Scientist: The target is a DUF4952 domain-containing protein from Flavobacteriaceae.

Target sequence: MKHIFLFLTLFILYSCTNKSIECGDLLRRYGEKTQKIEFIDCEKGKGQTVLQAKYKVLGSNSEEIENFLIKKYGIGKLKFTCCGWESTNGYIKNAELLKINPNYILEISMYANAEKENLKGENYLELDKSKVVFYVIVKLLDV

Starting binder: MNALLRLRDPDTREDLYIPVTAPPGARPEDTRNVTVDPADRPLVDYLIDEEGWEPELVYLFDLQ

Folding the sequences together gives this model.
Amino acid sequence: MKHIFLFLTLFILYSCTNKSIECGDLLRRYGEKTQKIEFIDCEKGKGQTVLQAKYKVLGSNSEEIENFLIKKYGIGKLKFTCCGWESTNGYIKNAELLKINPNYILEISMYANAEKENLKGENYLELDKSKVVFYVIVKLLDV
Amino acid sequence: MNALLRLRDPDTREDLYIPVTAPPGARPEDTRNVTVDPADRPLVDYLIDEEGWEPELVYLFDLQ
Repeated sequence: MKHIFLFLTLFILYSCTNKSIECGDLLRRYGEKTQKIEFIDCEKGKGQTVLQAKYKVLGSNSEEIENFLIKKYGIGKLKFTCCGWESTNGYIKNAELLKINPNYILEISMYANAEKENLKGENYLELDKSKVVFYVIVKLLDV
Repeated sequence: MNALLRLRDPDTREDLYIPVTAPPGARPEDTRNVTVDPADRPLVDYLIDEEGWEPELVYLFDLQ
């Protein structure tokens, strides 16, 4: 009886822990990336965001990576807005993640704070992207 | 449900995803034709009408 009770308790604990996703290079593990998308860090998110991984993309690679993410994950083309360059969100579904939780979705986006008040106004839309650093954000959502 | 309604804060650009049921063939801008859980309806309406959050429809099957 005691061994059966301990076994059942242990089984319940293992079931809970088996639903965890380790923070880290989410794009490498659950998507596709090139070495030009350089992993920076991952942290626990807030609200519906369970985890958030951040990547760096040198401006000289920005158009190549933008086109890759559009084709692969459906981000929108980068547009200059009030605060810099940004894309709309793309999405990644991964079979391994869906087996763990059918509500898991990876969200991916690309942006840069290209504003440099030194560079003046809307002329930034024609700015050489090679002079700015871009970031890619991958979020694990539980929706 | 078969889709997500994404609500975006225009000031902070933070997103809130609400599960919804959308009719077949709905487009991302067809955010008024979805069925929202009655428990979520007051928050959705408040964020859109009072706080100006921007809705967009995202399909779960379109994410594959």

All structures, and all judgments of whether binding rises, falls or holds, are computed rather than measured.

In the first trial, what does changing binder Leu60 to Phe do?

Colleague: Computed binding stays about the same, so the starting binder remains the parent sequence. Leu60, on the binder's third strand, only grazes target Lys93 and Ile105, and Phe makes no lasting contact. Neighbouring binder Tyr59 comes to rest against target Tyr91 and Ile105, with no net benefit.

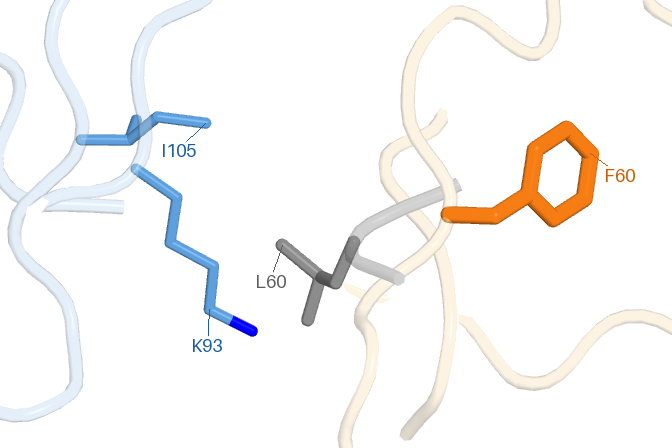
Binder Leu60 to Phe near target Lys93 and Ile105, with the old side chain gray, the new one orange and target residues blue. Only one of the repeated predictions is pictured each time, with dashes for its possible hydrogen bonds; the text follows the consensus of the predictions, so the two can differ.

Scientist: What about binder Leu4 to Met, Tyr17 to Trp and Gln64 to Tyr together?

Colleague: Computed binding goes down, and the mutations are dropped. In the parent sequence, Tyr17 on the second strand hydrogen-bonds to target Tyr91 and Glu107, makes a backbone hydrogen bond with Gln48, and lies against Tyr91, Leu141 and Val143. Binder Leu4 also meets Val143, while Gln64 just brushes target Lys93. The variant cannot be placed reliably, so its contacts are unknown. Trp is larger than Tyr and lacks its hydroxyl, which may matter, but no single mutation can be blamed.

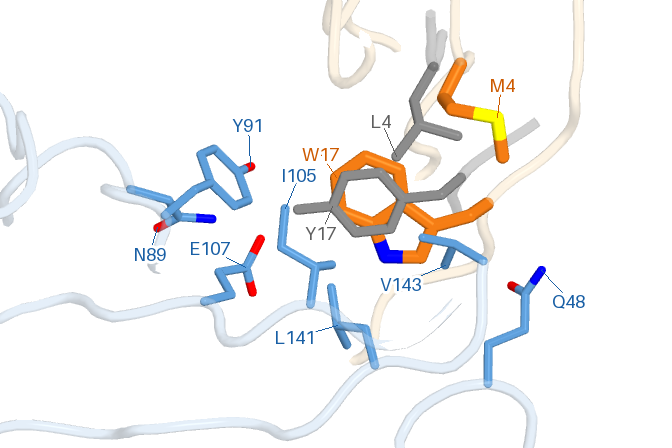
Binder Tyr17 to Trp and Leu4 to Met, with target residues including Gln48, Tyr91, Glu107 and Val143.

Scientist: How does binder Phe61 to Arg fare, on the third strand?

Colleague: It is far superior by the score and becomes the parent sequence. Phe61 hardly reaches target Lys93. With Arg, the binder shifts: residue 61 hydrogen-bonds to the backbone of target Lys71, rests against Tyr73 and Ile92, and pairs backbone to backbone with Tyr91 and Lys93. Arg's long, positively charged side chain plausibly suits the carbonyls exposed at the end of the target helix.

Elsewhere, binder Pro19 now meets target Val143, while binder Leu60 leans on target Lys93 and binder Asp62 forms a salt bridge with that lysine.

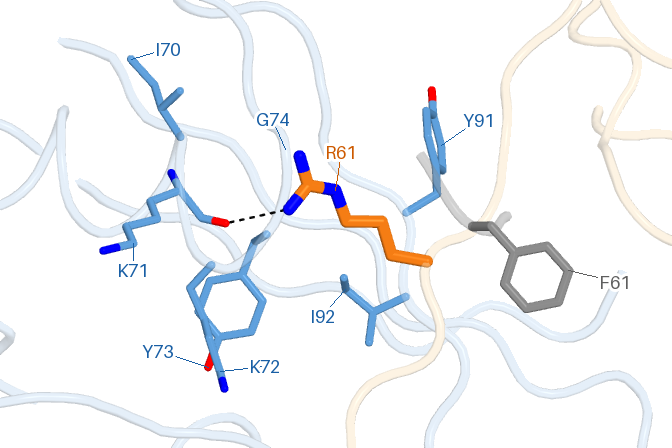
Binder Phe61 to Arg, with the old binder laid onto the new pose, near target Lys71, Tyr73, Tyr91 and Ile92.

Scientist: And binder Asp40 to Arg, in the first helix?

Colleague: Computed binding goes up, and Arg40 joins the parent sequence. Asp40 has no stable partner on the target, whereas Arg hydrogen-bonds to the backbone of target Val143. The likely advantage is a longer side chain that can donate hydrogen bonds to backbone oxygen.

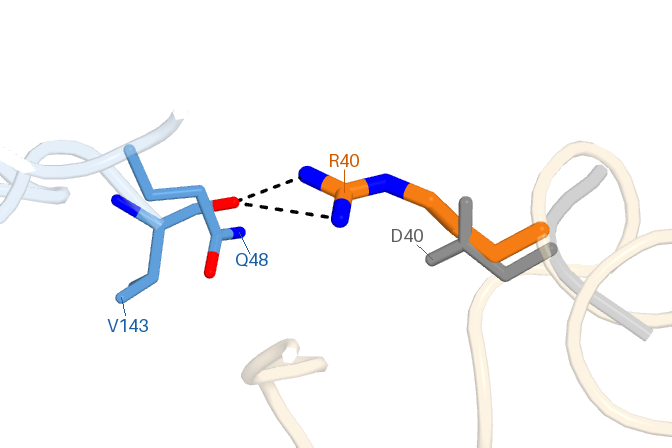
Binder Asp40 to Arg, with target Gln48 and Val143.

Scientist: What happens with binder Met1 to Pro, at the amino terminus?

Colleague: The score is essentially level, so Met stays. Met1 lightly touches target Lys93, Pro102, Ile105 and Val143. Pro makes a backbone hydrogen bond to Lys93, and binder Leu4 gains contact with target Tyr91, but these additions bring no clear gain.

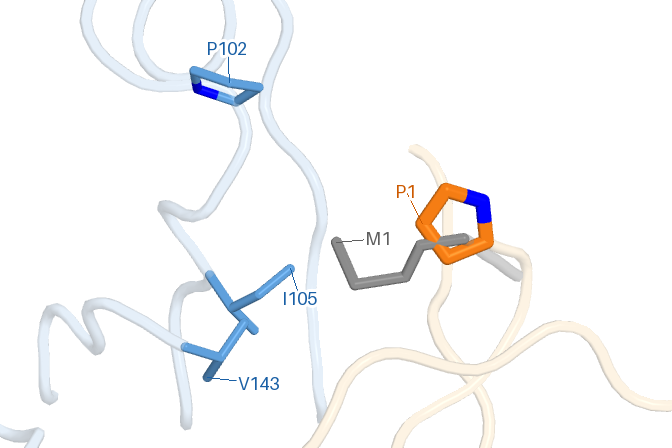
Binder Met1 to Pro, with target Pro102, Ile105 and Val143.

Scientist: Suppose the binder takes Arg40 to Glu, Arg61 to Met and Leu63 to Pro.

Colleague: Computed binding goes down sharply, and none is kept. Glu40 loses the bond to target Val143. Met61 still touches target Tyr73, but gives up the hydrogen bonds to the Lys71 and Lys72 backbone and the pairing with Tyr91 and Lys93.

In the binder's tail, Leu63 lies against target Lys72, Tyr73 and Ile92 and pairs with the Lys93 backbone. Pro, which has no amide hydrogen, simply rests on Lys93 and Leu98, and binder Gln64 takes over the pairing. Binder Asp62 also loses its salt bridge. The cost cannot be divided among the three mutations.

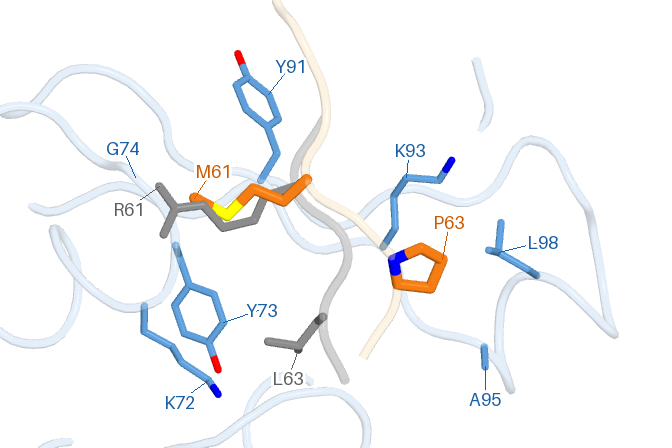
Binder Arg61 to Met and Leu63 to Pro, with target residues including Lys72, Tyr73, Lys93 and Leu98.

Scientist: What does binder Asp62 to Ala do?

Colleague: It leaves computed binding about where it is, and the parent sequence stands. Ala removes this third-strand salt bridge and only skims target Lys93. The bridge seems to contribute little, as is common when water competes for the charges.

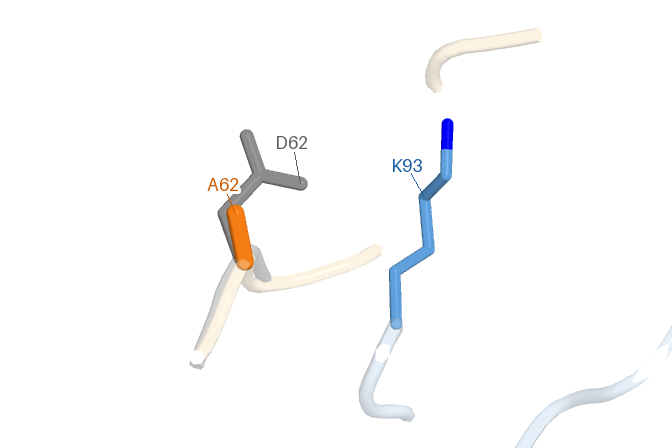
Binder Asp62 to Ala, with target Lys93.

Scientist: And binder Arg61 to Glu?

Colleague: That variant is far inferior by the score, so Arg stays. Glu barely reaches target Lys93, losing both the bonds to the target helix and the strand pairing. The binder shifts, its Leu63 leaves target Tyr73 and Ile92, and its Asp15 approaches the like charge of target Glu107. A carboxylate cannot donate hydrogen bonds to carbonyls, which supports the idea that this site favors a long, positive donor.

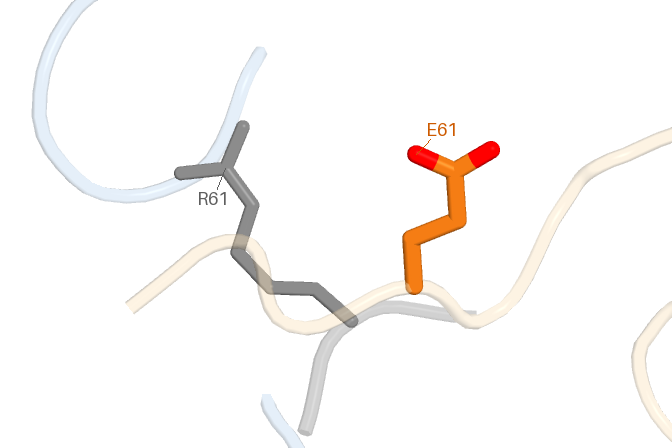
Binder Arg61 to Glu, with the old binder laid onto the new pose.

Scientist: This trial combines binder Met1 to Pro, Asp15 to Ile and Tyr59 to Phe. How does it compare?

Colleague: Computed binding goes up, and all three enter the parent sequence. Pro1 again makes its backbone hydrogen bond to target Lys93, and binder Leu4 again gains target Tyr91. Before and after, strand positions 15 and 59 only graze target Gln48 and Tyr91, respectively.

Since Pro1 alone is neutral, the other mutations or the combination probably matter, though the contacts don't show how. Removing an acid that sits near target Glu107 in some poses is one possibility.

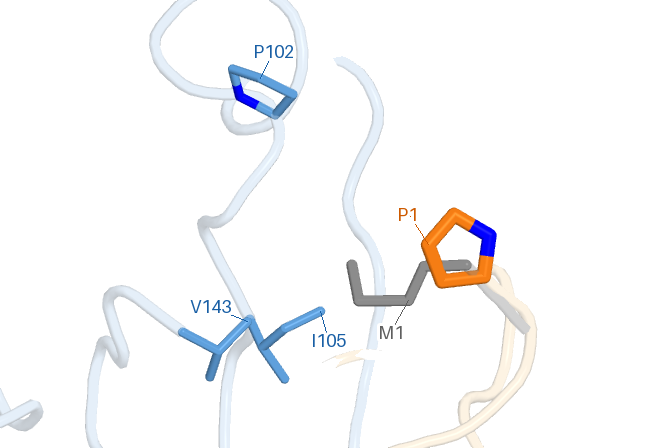
Binder Met1 to Pro, beside target Pro102, Ile105 and Val143.

Scientist: What about binder Leu4 to Ser, on the first strand?

Colleague: Computed binding goes down a long way, so Leu is retained. Leu4 nestles against target Tyr91 and Val143, and small, polar Ser holds neither. Binder Arg40 also loses its bond to Val143, although binder Tyr17 adds contact with target Gln48. This patch appears to need hydrophobic bulk.

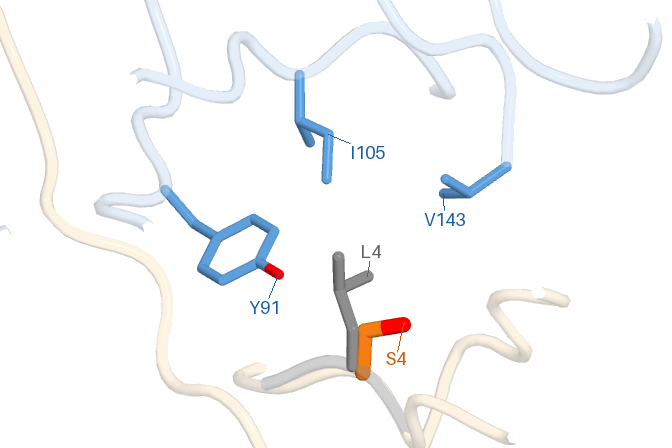
Binder Leu4 to Ser, with target Tyr91, Ile105 and Val143.

Scientist: How does binder Leu63 to Tyr compare?

Colleague: The two are about equal by the score, and Leu stays. Tyr keeps target Tyr73, Ile92 and the backbone pairing with Lys93, while trading Lys72 for Gly31. There seems to be room for a ring, but no reward.

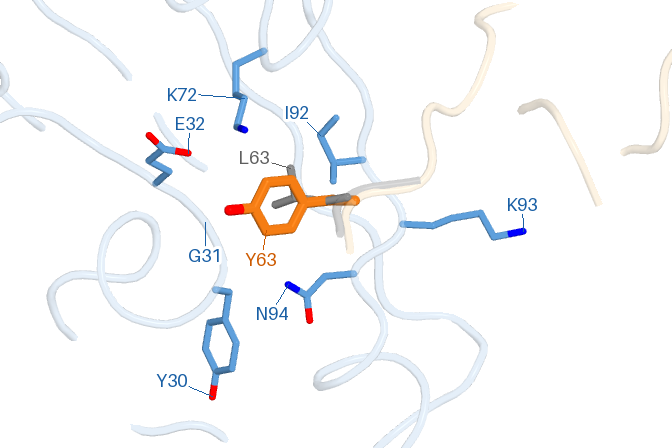
Binder Leu63 to Tyr, with target residues including Gly31, Lys72, Ile92 and Lys93.

Scientist: And binder Arg13 to Gly, on the second strand?

Colleague: Computed binding holds steady, and the mutation is not adopted. Arg13 forms a salt bridge with target Glu86 in the starting binder, but in the present pose neither Arg nor Gly has a lasting contact.

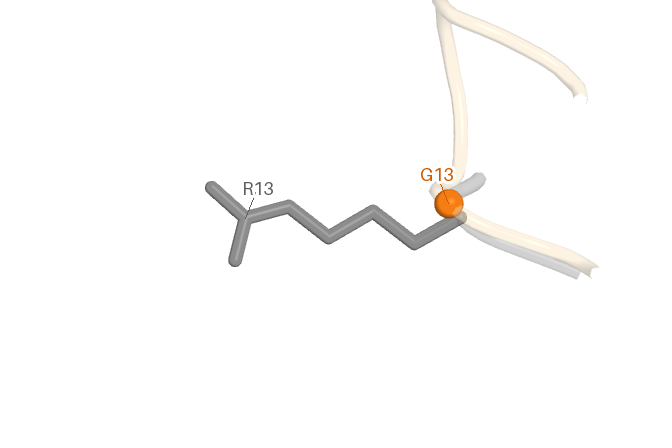
Binder Arg13 to Gly, with no target residue close enough to draw.

Scientist: What comes of binder Asp62 to Trp?

Colleague: There is little change by the score, so Asp remains. Trp replaces the salt bridge with packing against target Lys93 and Leu98. With Asp, Ala and Trp faring alike, this position looks tolerant of both size and charge changes.

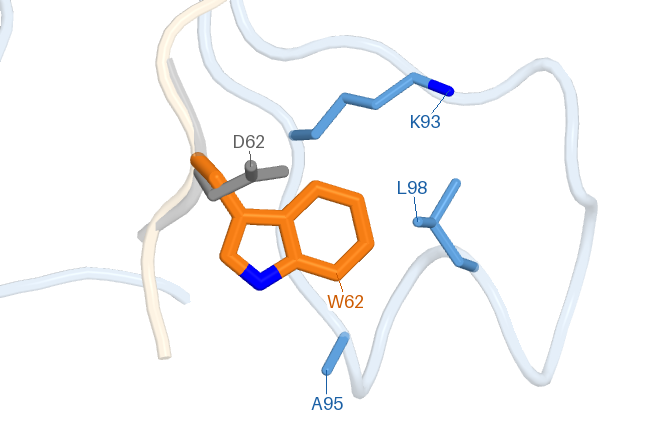
Binder Asp62 to Trp, with target Lys93, Ala95 and Leu98.

Scientist: And binder Leu63 to Phe?

Colleague: Computed binding is about unchanged, and the parent sequence stands. Phe leaves target Lys72 and reaches Gly31 and Glu32, while preserving Tyr73, Ile92 and the Lys93 pairing. As with Tyr, the broader side chain brings no evident advantage.

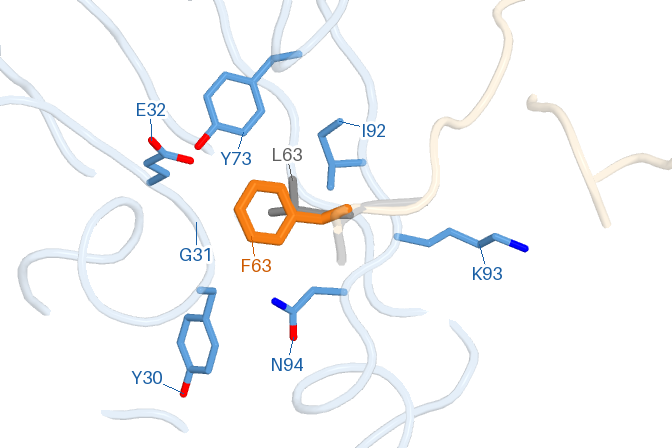
Binder Leu63 to Phe, with target residues including Gly31, Glu32, Tyr73 and Ile92.

Scientist: What if binder Leu4 to Trp, Leu60 to Asp and Leu63 to Val come together?

Colleague: The result is far inferior by the score and is set aside. Trp4 touches target Ile105 and Val143 but loses Tyr91. Asp60 gives up leucine's contacts with target Tyr91, Lys93 and Ile105. The binder shifts, and Val63 lands on Tyr91 and Ile105 without its backbone pairing.

New salt bridges, from binder Arg6 to target Glu107 and from binder Arg8 and Arg13 to target Glu86, do not compensate. A charge facing a largely hydrophobic patch is a plausible cause, but this trial doesn't isolate Asp60.

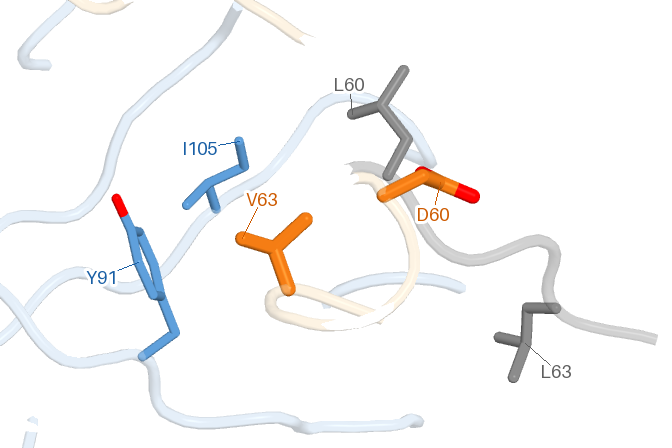
Binder Leu63 to Val and Leu60 to Asp, with the old binder laid onto the new pose, near target Tyr91 and Ile105.

Scientist: How about binder Arg13 to Gly, Pro23 to Ala and Leu63 to Asp?

Colleague: Computed binding is much the same, and none is carried forward. Neither position 13 nor loop position 23 engages the target, before or after. Asp63 loses target Lys72 and Tyr73, keeps Ile92 and the Lys93 pairing, and adds a hydrogen bond to Asn94. That suggests the backbone matters more here than the side chain.

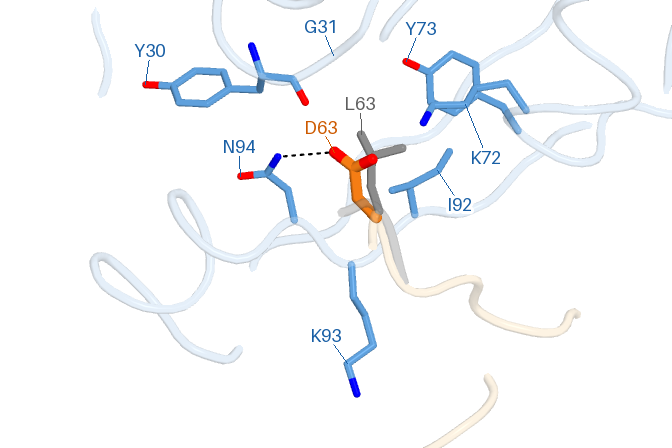
Binder Leu63 to Asp, with target residues including Tyr73, Ile92, Lys93 and Asn94.

Scientist: Which design is best overall?

Colleague: The binder carrying Met1 to Pro, Asp15 to Ile, Asp40 to Arg, Tyr59 to Phe and Phe61 to Arg. It is far superior to the start by the score, and its interface is predicted with confidence.

Its sequence: PNALLRLRDPDTREILYIPVTAPPGARPEDTRNVTVDPARRPLVDYLIDEEGWEPELVFLRDLQ

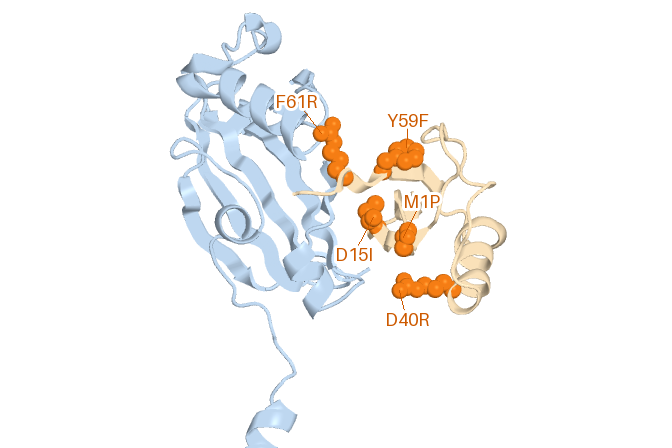
The final complex, with the target pale blue, the binder pale orange and side chains that differ from the start as orange spheres.

Scientist: So what does this target want from a binder?

Colleague: The predictions favor backbone pairing from binder positions 61 and 63 to the target strand at Tyr91 and Lys93. They also favor Arg at binder positions 61 and 40, donating hydrogen bonds to the target backbone at Lys71 and Val143, and a hydrophobic side chain such as Leu at 4. Binder Tyr17 and Leu60 help cover the surface around target Tyr91 and look worth keeping, though the losses there come from combined mutations. Binder positions 13 and 62 are permissive, as is 63 in the variants that preserve its pairing.

The predictions argue against Glu or Phe at 61 and Ser at 4, and less certainly against Trp at 17, Asp at 60 and Pro at 63. Extra salt bridges appear to be no substitute for backbone hydrogen bonds and hydrophobic cover.